# Substitutions in a Nanobody Against an Allophanate Hydrolase Domain

The target is a bacterial allophanate hydrolase C-terminal domain-containing protein, possibly one domain of it: MPLIFLNGSAMRGGPLNHLLHGAPFAGEAKTAPRYRFFSVGDRFPGLDPAADGGNSISGELFDVPMDVLREHLLPAEPPELELGAIELDDGRSVLSMVLRKPPTSYPELIDITRVGSWQKYREGAE

The starting binder is a nanobody, numbered sequentially along the chain shown: QVQLVESGGGLVQAEGSLRLSCLVSGDIFIWGRLGWYRQAPGKQREFVARIPNKRRIKYADSVRGRFTISKDNSKKTLYLQMGSLQPEDTAVYYCRLDIVRDYWGQGTQVTVSS

Modelled complex:
């Protein structure tokens, strides 16, 4: 059963959390300090590996069955994101939605790596 | 379930003021881009203002300087303070919250008489 790192609308209390169909919450987590984080058209976040620099990005882990992932979570994800693998700050590798490359048709991208949290960004953090 | 409920519309004389409110039910208020749109009779729905956060506020050129968008996270309420109203501002005003998908209110009528 894959472990998935969520950093946007499917987290607990988020409007898309129901798409997890009750998949078990496995704790709060942070990425390794090597990721950039973007606001995509100010509608959802996008995670991107950094060549150098970057930050630890806050999120949540869920044990998401493959049929829930295939049938419910992935079809609801925006076309700007794709499924990939990322490293957590404790060294584990987990699945996560990451920014699709190249983003030639992306809405405005705003670098929010310093904020490191979608919820904090929405609340007005810089 | 998610509902957006507008209030504060009504009839007002030209140069008058109104404040619209949009109450968002549920815990989704902070997740999406909040904004106001309007639709006059016989016209397409048009953008008025949006507030992703305090630093990213945007207005349509036709309302800049007259309208102020704001929000109160604790009350889960979006506001539109409308000043210096003109007959051309007459429309149904809609609250919108957009994420991966869009949520709309039912609208509130604003009528500006001369």
């Amino acid at each position: 059963m894959p472990l998935i790192f969520l950093n946007g609308s499917a987290m607990r209390g988020g409007p898309l959390n129901h798409l997890l169909h009750g998949a078990p919450f496995a704790g709060e987590a942070k990425t390794a300090p090597r990721y950039r984080f973007f606001s995509v058209g100010d509608r959802f976040p996008g995670l991107d590996p950094a060549a150098d620099g970057g930050n630890s990005i806050s999120g949540e882990l869920f044990d998401v069955p493959m049929d829930v992932l295939r049938e419910h979570l992935l079809p609801a994800e925006p076309p700007e994101l794709e499924l990939g693998a990322i490293e957590l700050d404790d060294g584990r590798s987990v699945l996560s939605m990451v920014l699709r490359k190249p983003p030639t048709s992306y809405p405005e991208l705003i670098d929010i790596t310093r904020v490191g949290s979608w919820q904090k960004y929405r609340e007005g953090a810089e | 379930q998610v509902q957006l409920v507008e209030s504060g519309g009504g009839l007002v004389q030209a140069e008058g003021s109104l404040r619209l409110s949009c109450l968002v039910s549920g815990d989704i208020f902070i997740w999406g881009r909040l904004g106001w749109y309007r639709q006059a009779p016989g016209k397409q729905r048009e953008f008025v203002a949006r507030i992703p956060n305090k630093r990213r506020i945007k207005y349509a050129d036709s309302v800049r300087g007259r309208f102020t968008i704001s929000k109160d996270n604790s009350k889960k309420t979006l506001y539109l303070q409308m000043g210096s109203l003109q007959p051309e501002d007459t429309a149904v005003y809609y609250c919108r919250l957009d994420i991966v998908r869009d949520y709309w209110g039912q609208g509130t009528q604003v009528t500006v008489s001369s």

Every structure here is a computed model, and every verdict on binding comes from predicted interface quality, not from a measured affinity.

1. The parent, meaning the best design so far, is at first the starting nanobody. Step 1 makes two substitutions in its CDR1 loop: W to K at position 31 and R to P at position 33. The binder's W31 lies against the target's G8, S9, M11, G13, G14, P15 and W118, and its side chain hydrogen-bonds to the backbone of G13. The binder's R33 hydrogen-bonds to the backbone of the target's G41 and rests on D42 and R43, the latter a like charge. Can lysine and proline do these jobs? The pair is predicted to bind worse, so the parent stays. The model no longer places these residues with confidence, so new contacts cannot be read. Losing the broad aromatic side chain of W31 is a plausible cause, but the two substitutions are not separated here.

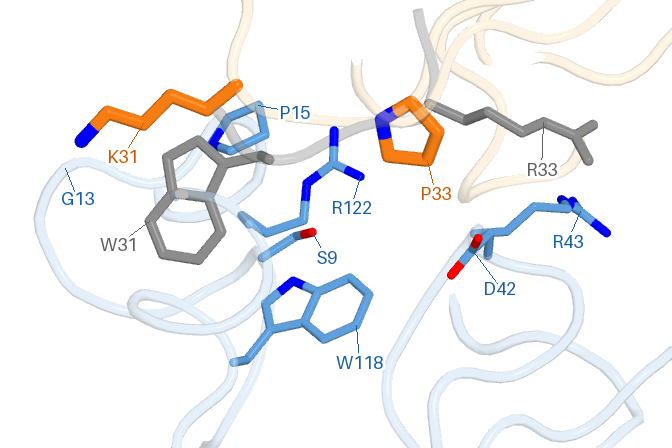
W to K at position 31 and R to P at position 33, with the old side chains in gray, the new ones in orange and the target's S9, G13, P15, D42, R43, W118 and R122 in blue. The close-ups each come from a single predicted structure, whose polar contacts are dashed; the text goes by what most predictions agree on, which may be fewer bonds.

2. What if position 31 stays aromatic? Step 2 makes one substitution, W to F at position 31, in the same parent, where W31 has the wide contact and the hydrogen bond just described. This too is predicted to diminish binding, and the parent is kept. Again the model gives no trustworthy placement for the new residue. Phenylalanine is smaller than tryptophan and has no polar group for a hydrogen bond, which may be why an aromatic ring alone is not enough.

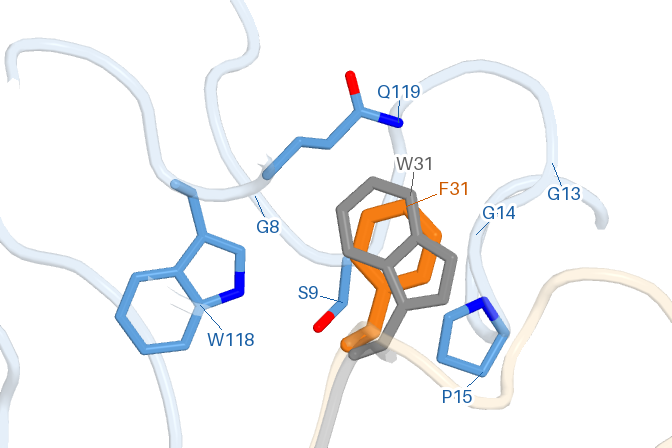
W to F at position 31, shown with the target's G8, S9, G13, G14, P15, W118 and Q119.

3. Step 3 moves to CDR3, with I to M at position 99 and D to V at position 102. The binder's I99 touches the target's P15, and its backbone hydrogen-bonds to R43. The binder's D102 forms a salt bridge with that same R43. Is it wise to give up the salt bridge? The double substitution is predicted to boost binding by a large margin, and both changes carry forward. M99 now reaches the target's P15 and L16, while V102 has no lasting contact. The backbone of the binder's I30 gains a hydrogen bond to R122, though W31 loses its bond to G13. The salt bridge seems dispensable in this setting, but the contacts do not show which substitution brings the gain.

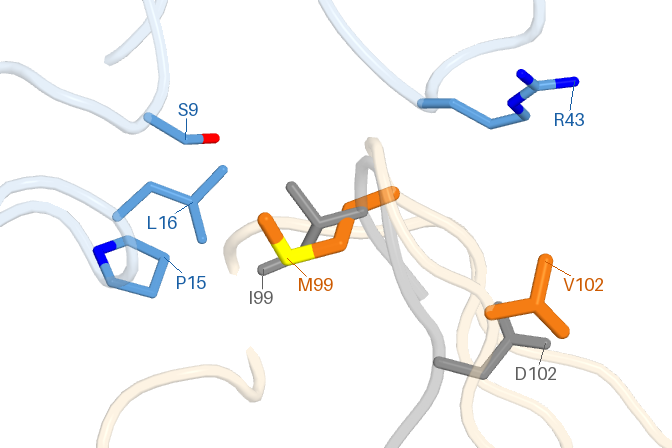
I to M at position 99 and D to V at position 102, shown with the target's S9, P15, L16 and R43.

4. In the new parent, the binder's R33 hydrogen-bonds through its side chain to the backbone of G41, pairs backbone to backbone with D42, and lies against D42 and R43 of the target. Step 4 is R to A at position 33, which strips away most of that side chain. Does the interface miss it? The smaller residue is predicted to bind better, and A33 carries forward. It touches only the target's D42, but the side chain of the binder's R50 now hydrogen-bonds to the backbone of G41. Removing a positive charge from beside the positive R43 probably helps.

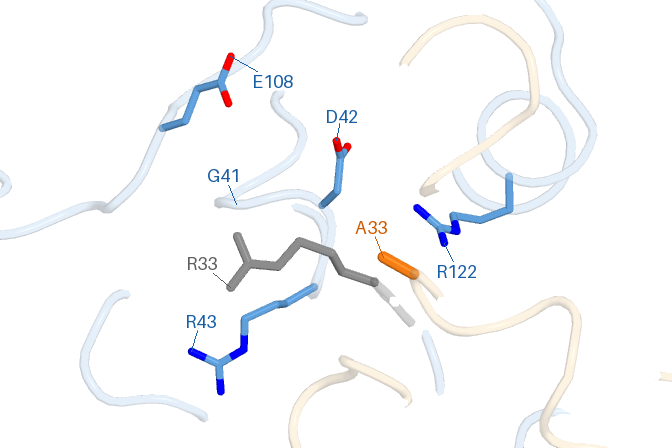
R to A at position 33, shown with the target's G41, D42, R43, E108 and R122.

5. The binder's V100, in CDR3, nestles against the target's L16 and F44, and its backbone hydrogen-bonds to R43. Step 5 is V to H at position 100. Would a polar ring serve as well as a small greasy side chain? It is predicted to bind worse, and the parent is unchanged. H100 keeps L16 and the backbone bond but loses F44. A likely reason is that histidine is more polar than valine and suits these greasy neighbors less well.

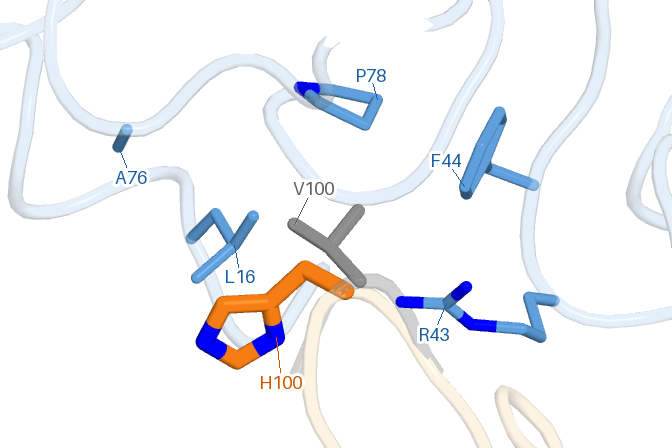
V to H at position 100, shown with the target's L16, R43, F44, A76 and P78.

6. Step 6 combines V to H at position 100 with D to S at position 98. In the parent, the binder's D98 makes only light contact with the target's D42 and R43, while V100 sits as before. Does a neighbor's change rescue the histidine or add to its cost? The pair is predicted to bind far worse, so neither change is kept. S98 makes the same light contact, but H100 loses its backbone bond to R43, R50 loses its bond to G41, and M99 loses L16. Since histidine alone did less harm, losing the negative charge near R43 may add to the damage.

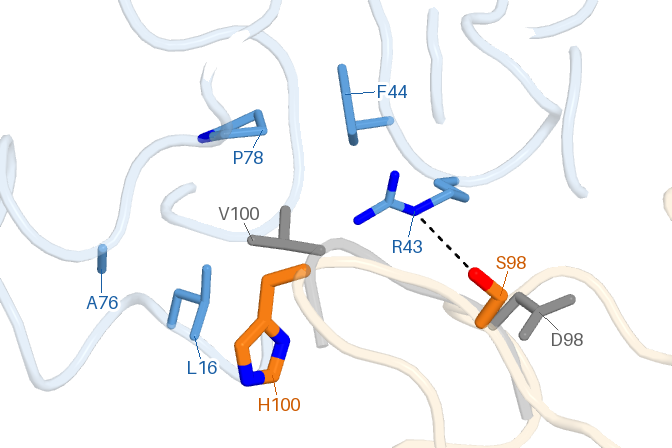
V to H at position 100 and D to S at position 98, shown with the target's L16, R43, F44, A76 and P78.

7. Step 7 substitutes I to G at position 30, in CDR1, and P to F at position 52, in CDR2. The binder's I30 only grazes the target's R122. Its P52 rests on D42 and hydrogen-bonds through its backbone to R122. What might a bare glycine and a large aromatic ring do here? Together they are predicted to boost binding, and both carry forward. F52 spreads over the target's D42, W118, Y121 and R122, while the backbone of G30 now bonds to R122. The broad aromatic surface of F52 is a reasonable explanation, though glycine may share in the gain.

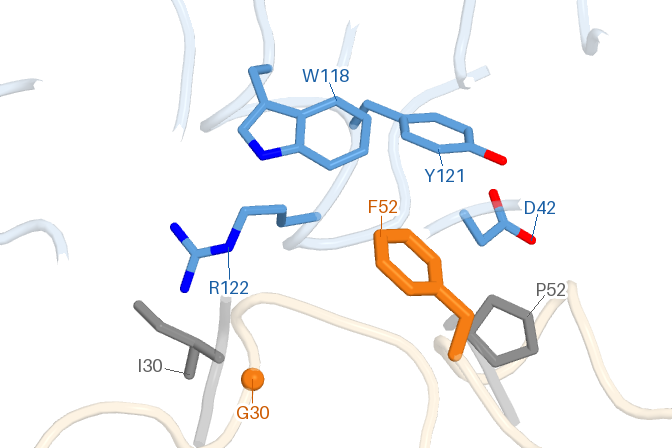
P to F at position 52 and I to G at position 30, shown with the target's D42, W118, Y121 and R122.

8. Can the success of large side chains be repeated beside W31? Step 8 makes G to W at position 32, in CDR1, and R to E at position 50, in CDR2. The binder's G32 just brushes the target's D42, and its R50 side chain hydrogen-bonds to the backbone of G41. The answer is a large predicted loss of binding, and the parent stands. W32 gains contact with the target's S9, P15, L16 and R43, but E50 holds nothing steadily, and M99 and V100 lose their backbone bonds to R43. The bulk of W32 may crowd CDR3, although the glutamate could also contribute.

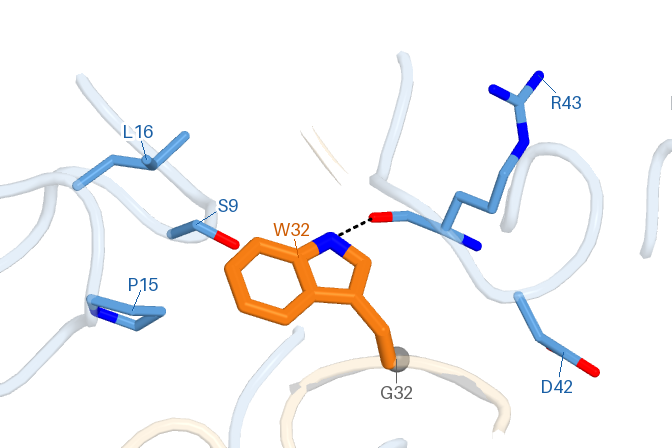
G to W at position 32, shown with the target's S9, P15, L16, D42 and R43.

9. Step 9 takes D to T at position 27, in CDR1, and F to R at position 52. The binder's D27 scarcely meets the target's P15, whereas F52 covers D42, W118, Y121 and R122. Could a charged side chain do better by pairing with D42? The pair is predicted to bind far worse and is dropped. R52 does form a salt bridge with D42, but it loses Y121 and R122, and the binder's R56 loses its own salt bridge with D42. Swapping an aromatic surface for a positive charge near the positive R122 is probably a poor trade.

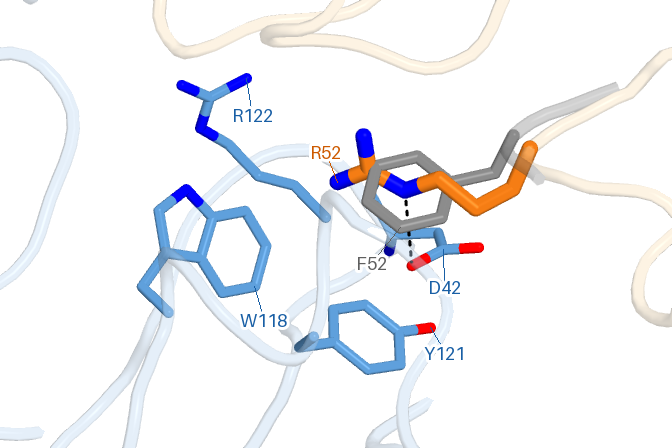
F to R at position 52, shown with the target's D42, W118, Y121 and R122.

10. In step 10, both substitutions fall in CDR1: I to Q at position 28 and W to T at position 31. The binder's I28 touches the target's P15, and W31 now covers S9, G14, P15, W118 and R122. How much of that cover can smaller or more polar residues supply? Binding is predicted to diminish greatly, and the parent remains. Q28 still meets P15, but T31 meets only P15. Threonine is probably too small to replace tryptophan, though the part played by Q28 is not isolated.

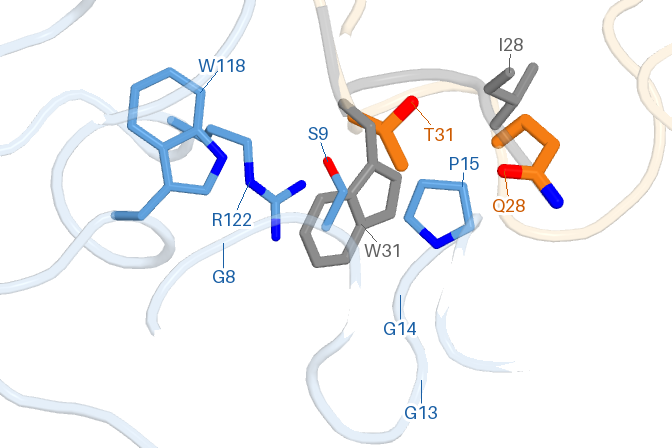
W to T at position 31 and I to Q at position 28, shown with the target's G8, S9, G13, G14, P15, W118 and R122.

11. Is there room at position 32 for something smaller than tryptophan? Step 11 is G to N there, where the binder's G32 lightly touches the target's D42. Asparagine is predicted to bind worse, and glycine stays. Yet the N32 side chain gains a hydrogen bond to the backbone of R43, and W31 and V100 pick up extra contacts. The contacts do not explain the loss.

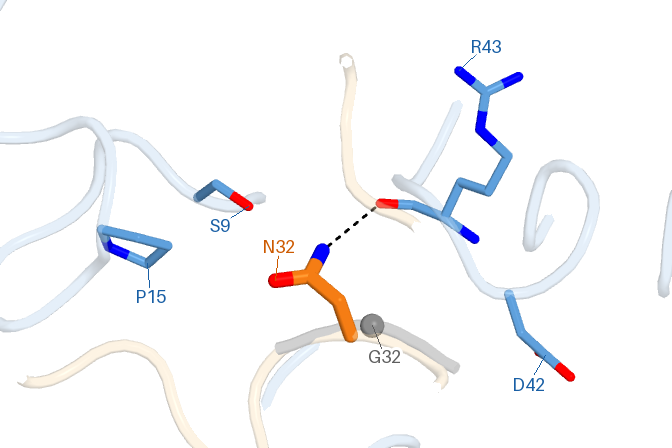
G to N at position 32, shown with the target's S9, P15, D42 and R43.

12. Step 12 pairs A to Q at position 33 with D to Y at position 98. The binder's A33 bonds backbone to backbone with the target's D42, and D98 lies against R43. Do longer side chains improve matters? The prediction is a near tie, so the parent is kept. Q33 hydrogen-bonds to the backbone of G41 just as R50 lets go of it, and Y98 still covers R43, while V100 trades L16 and F44 for P78. Gains and losses may simply cancel.

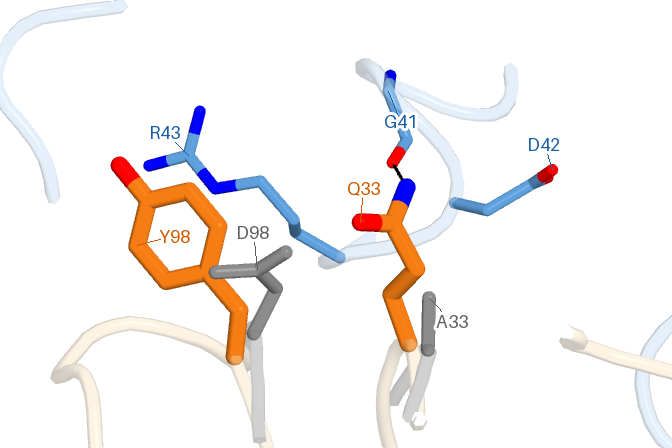
D to Y at position 98 and A to Q at position 33, shown with the target's G41, D42 and R43.

13. At the edge of the interface, the binder's R55 in CDR2 contacts the target's E126 and forms a salt bridge with it, while D27 barely meets P15. Step 13 makes R to K at position 55 and D to W at position 27. Will either be felt? Predicted binding is essentially unchanged, and neither substitution is adopted. K55 keeps the salt bridge and adds a hydrogen bond to the backbone of G124, while W27 settles against P15. Lysine has the same positive charge as arginine, which probably explains the easy exchange at position 55.

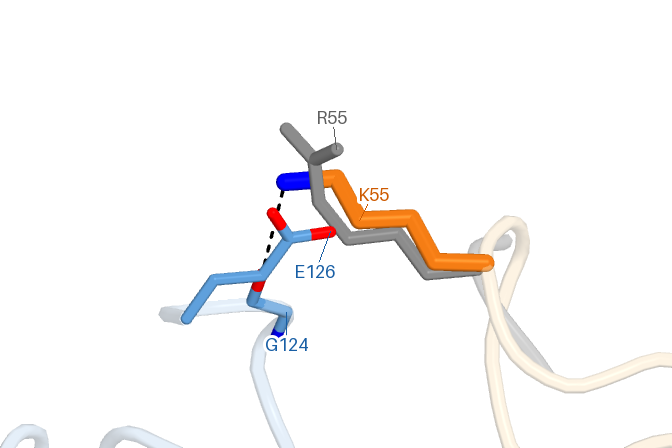
R to K at position 55, shown with the target's G124 and E126.

14. Step 14 brings polar groups to two greasy positions: F to D at position 29, in CDR1, and M to Q at position 99. The binder's F29 has no steady contact with the target. Its M99 touches P15 and L16, and its backbone bonds to R43. Does polarity matter here? The double substitution is predicted to bind far worse, and the parent holds. Q99 keeps P15 and the backbone bond but loses L16, I28 loses P15, and the backbone of D29 bonds to R122. Polarity may be the problem, but the contacts do not say at which position.

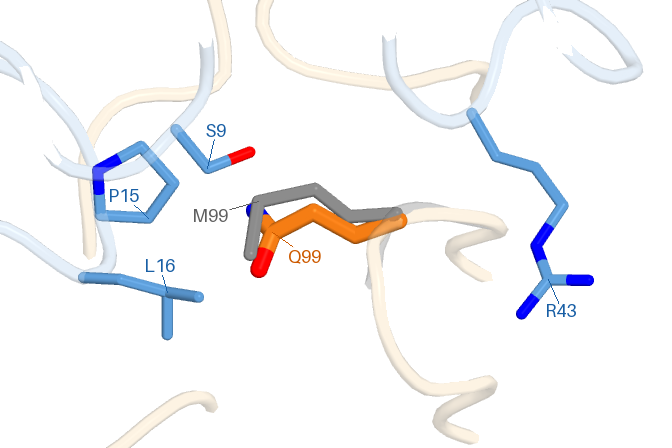
M to Q at position 99, shown with the target's S9, P15, L16 and R43.

15. How much does the M99 side chain itself contribute? Step 15 cuts it back, M to A at position 99, from a parent in which it touches the target's P15 and L16. Predicted binding stays about level, and methionine is retained. A99 loses both side-chain contacts but keeps its backbone bond to R43. A small nonpolar residue seems tolerable here, so those two contacts may add little.

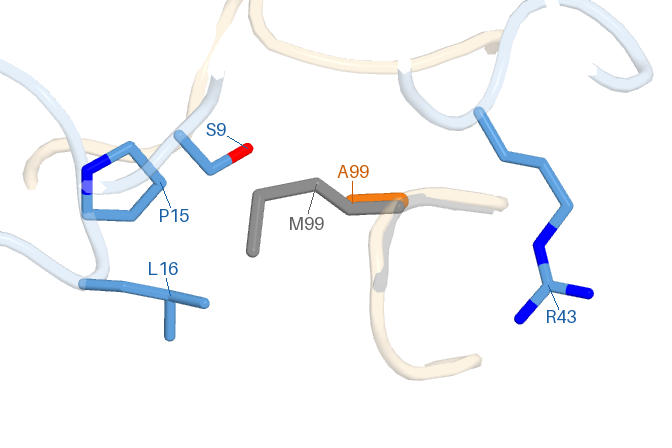
M to A at position 99, shown with the target's S9, P15, L16 and R43.

16. Step 16 returns to position 32 with G to F, again replacing a glycine that only brushes the target's D42. Does a greasy ring fare differently from asparagine? It is predicted to diminish binding, and G32 stays. F32 lies on the target's S9 and P15, but M99 loses P15 and L16, and A33 loses its backbone bond to D42. Added bulk probably disturbs the neighboring contacts.

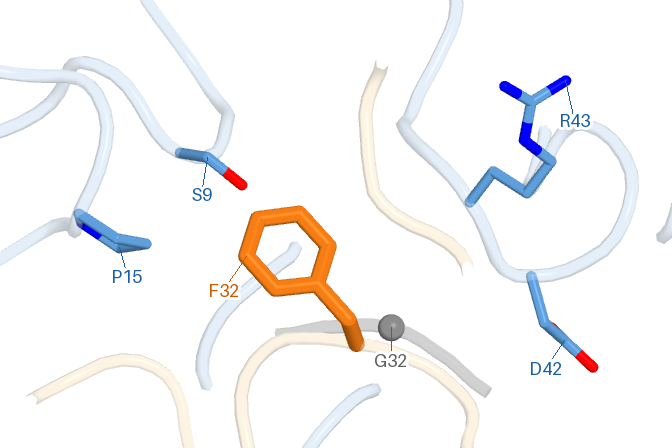
G to F at position 32, shown with the target's S9, P15, D42 and R43.

17. Step 17 repeats R to K at position 55 and adds R to H at position 50. The binder's R55 holds the target's E126, and the R50 side chain hydrogen-bonds to the backbone of G41. Is this pair as neutral as the earlier one with lysine? No: it is predicted to bind worse, and the parent stays. K55 keeps its contact and salt bridge with E126, while H50 finds no steady partner. Suspicion falls on the shorter histidine losing G41, though it was not tested alone.

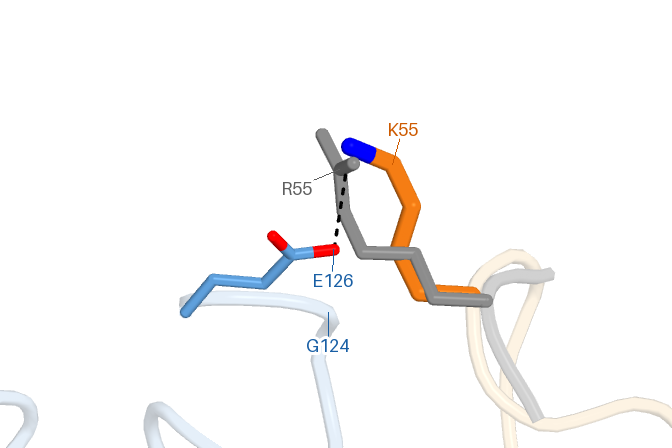
R to K at position 55, shown with the target's G124 and E126.

18. The binder's V102, in CDR3, only skims the target's R43. Step 18 is V to F at position 102. Does a larger surface pay off here? There is no clear predicted change, and valine remains. F102 does rest on R43, and V100 gains P78. The added contact perhaps brings little because this position lies beside a charged residue rather than a greasy patch.

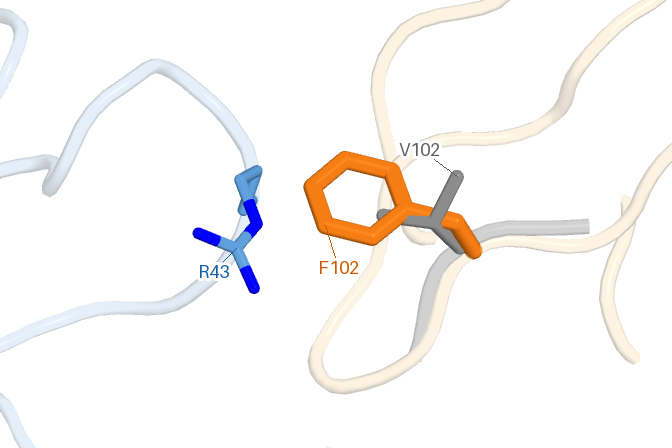
V to F at position 102, shown with the target's R43.

19. Step 19 tries other greasy side chains: F to I at position 52 and V to L at position 100. The binder's F52 covers the target's D42, W118, Y121 and R122, while V100 meets L16 and F44 and bonds through its backbone to R43. Is greasiness enough, whatever the shape? The pair is predicted to bind far worse, and the parent is kept. L100 holds all its old contacts and adds P78, but I52 keeps only D42 and Y121. Losing the aromatic ring at position 52 is the likelier cause, although the two were not separated.

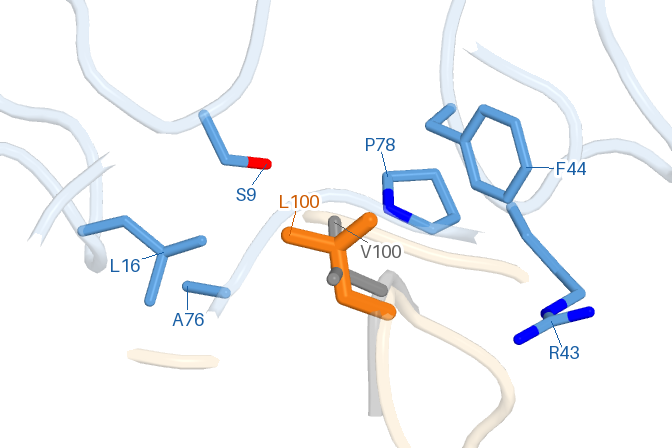
V to L at position 100, shown with the target's S9, L16, R43, F44, A76 and P78.

The best design overall is therefore the one from step 7, with G30, A33, F52, M99 and V102. It is predicted to bind far better than the starting nanobody.

Final binder: QVQLVESGGGLVQAEGSLRLSCLVSGDIFGWGALGWYRQAPGKQREFVARIFNKRRIKYADSVRGRFTISKDNSKKTLYLQMGSLQPEDTAVYYCRLDMVRVYWGQGTQVTVSS

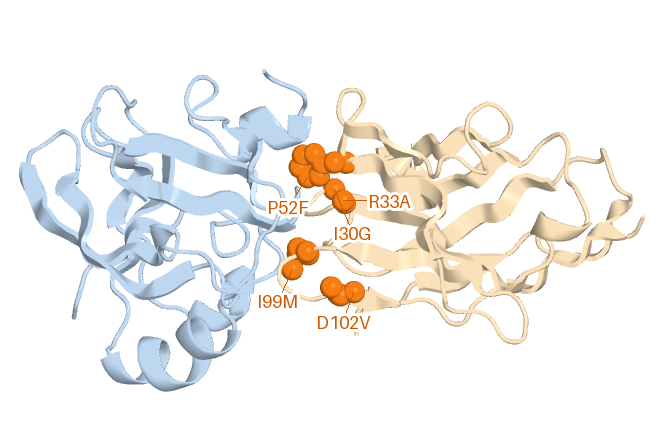
The whole final complex, with the target in pale blue, the binder in pale orange and the side chains that differ from the start as orange spheres.

What does this target want from a binder? The predictions favor two broad aromatic side chains: W at position 31, over the target's S9, G14, P15, W118 and R122, and F at position 52, over D42, W118, Y121 and R122. Every replacement tried at either position lowered predicted binding, though only W to F at position 31 was tested alone.

Around the target's R43, the predictions favor backbone hydrogen bonds from positions 99 and 100. Position 100 suits a small greasy side chain next to L16 and F44; histidine is disfavored there, and leucine remains unsettled. Position 99 accepts methionine or alanine, while glutamine is suspect. Position 102 needs no negative charge.

At the charged edges, keep a positive side chain at position 55 for E126, where lysine appears to serve as well as arginine. R56 pairs with D42 and E108, and K58 with E108, but neither was varied. R50 is probably worth keeping for its bond to G41.

Finally, leave position 32 as glycine, since asparagine and phenylalanine each lowered predicted binding alone. At position 33, alanine is favored over arginine, whose charge sits close to R43. The general advice is to cover the greasy and aromatic patches broadly, match charges at the edges, and avoid bulk where the loops pass close to the target.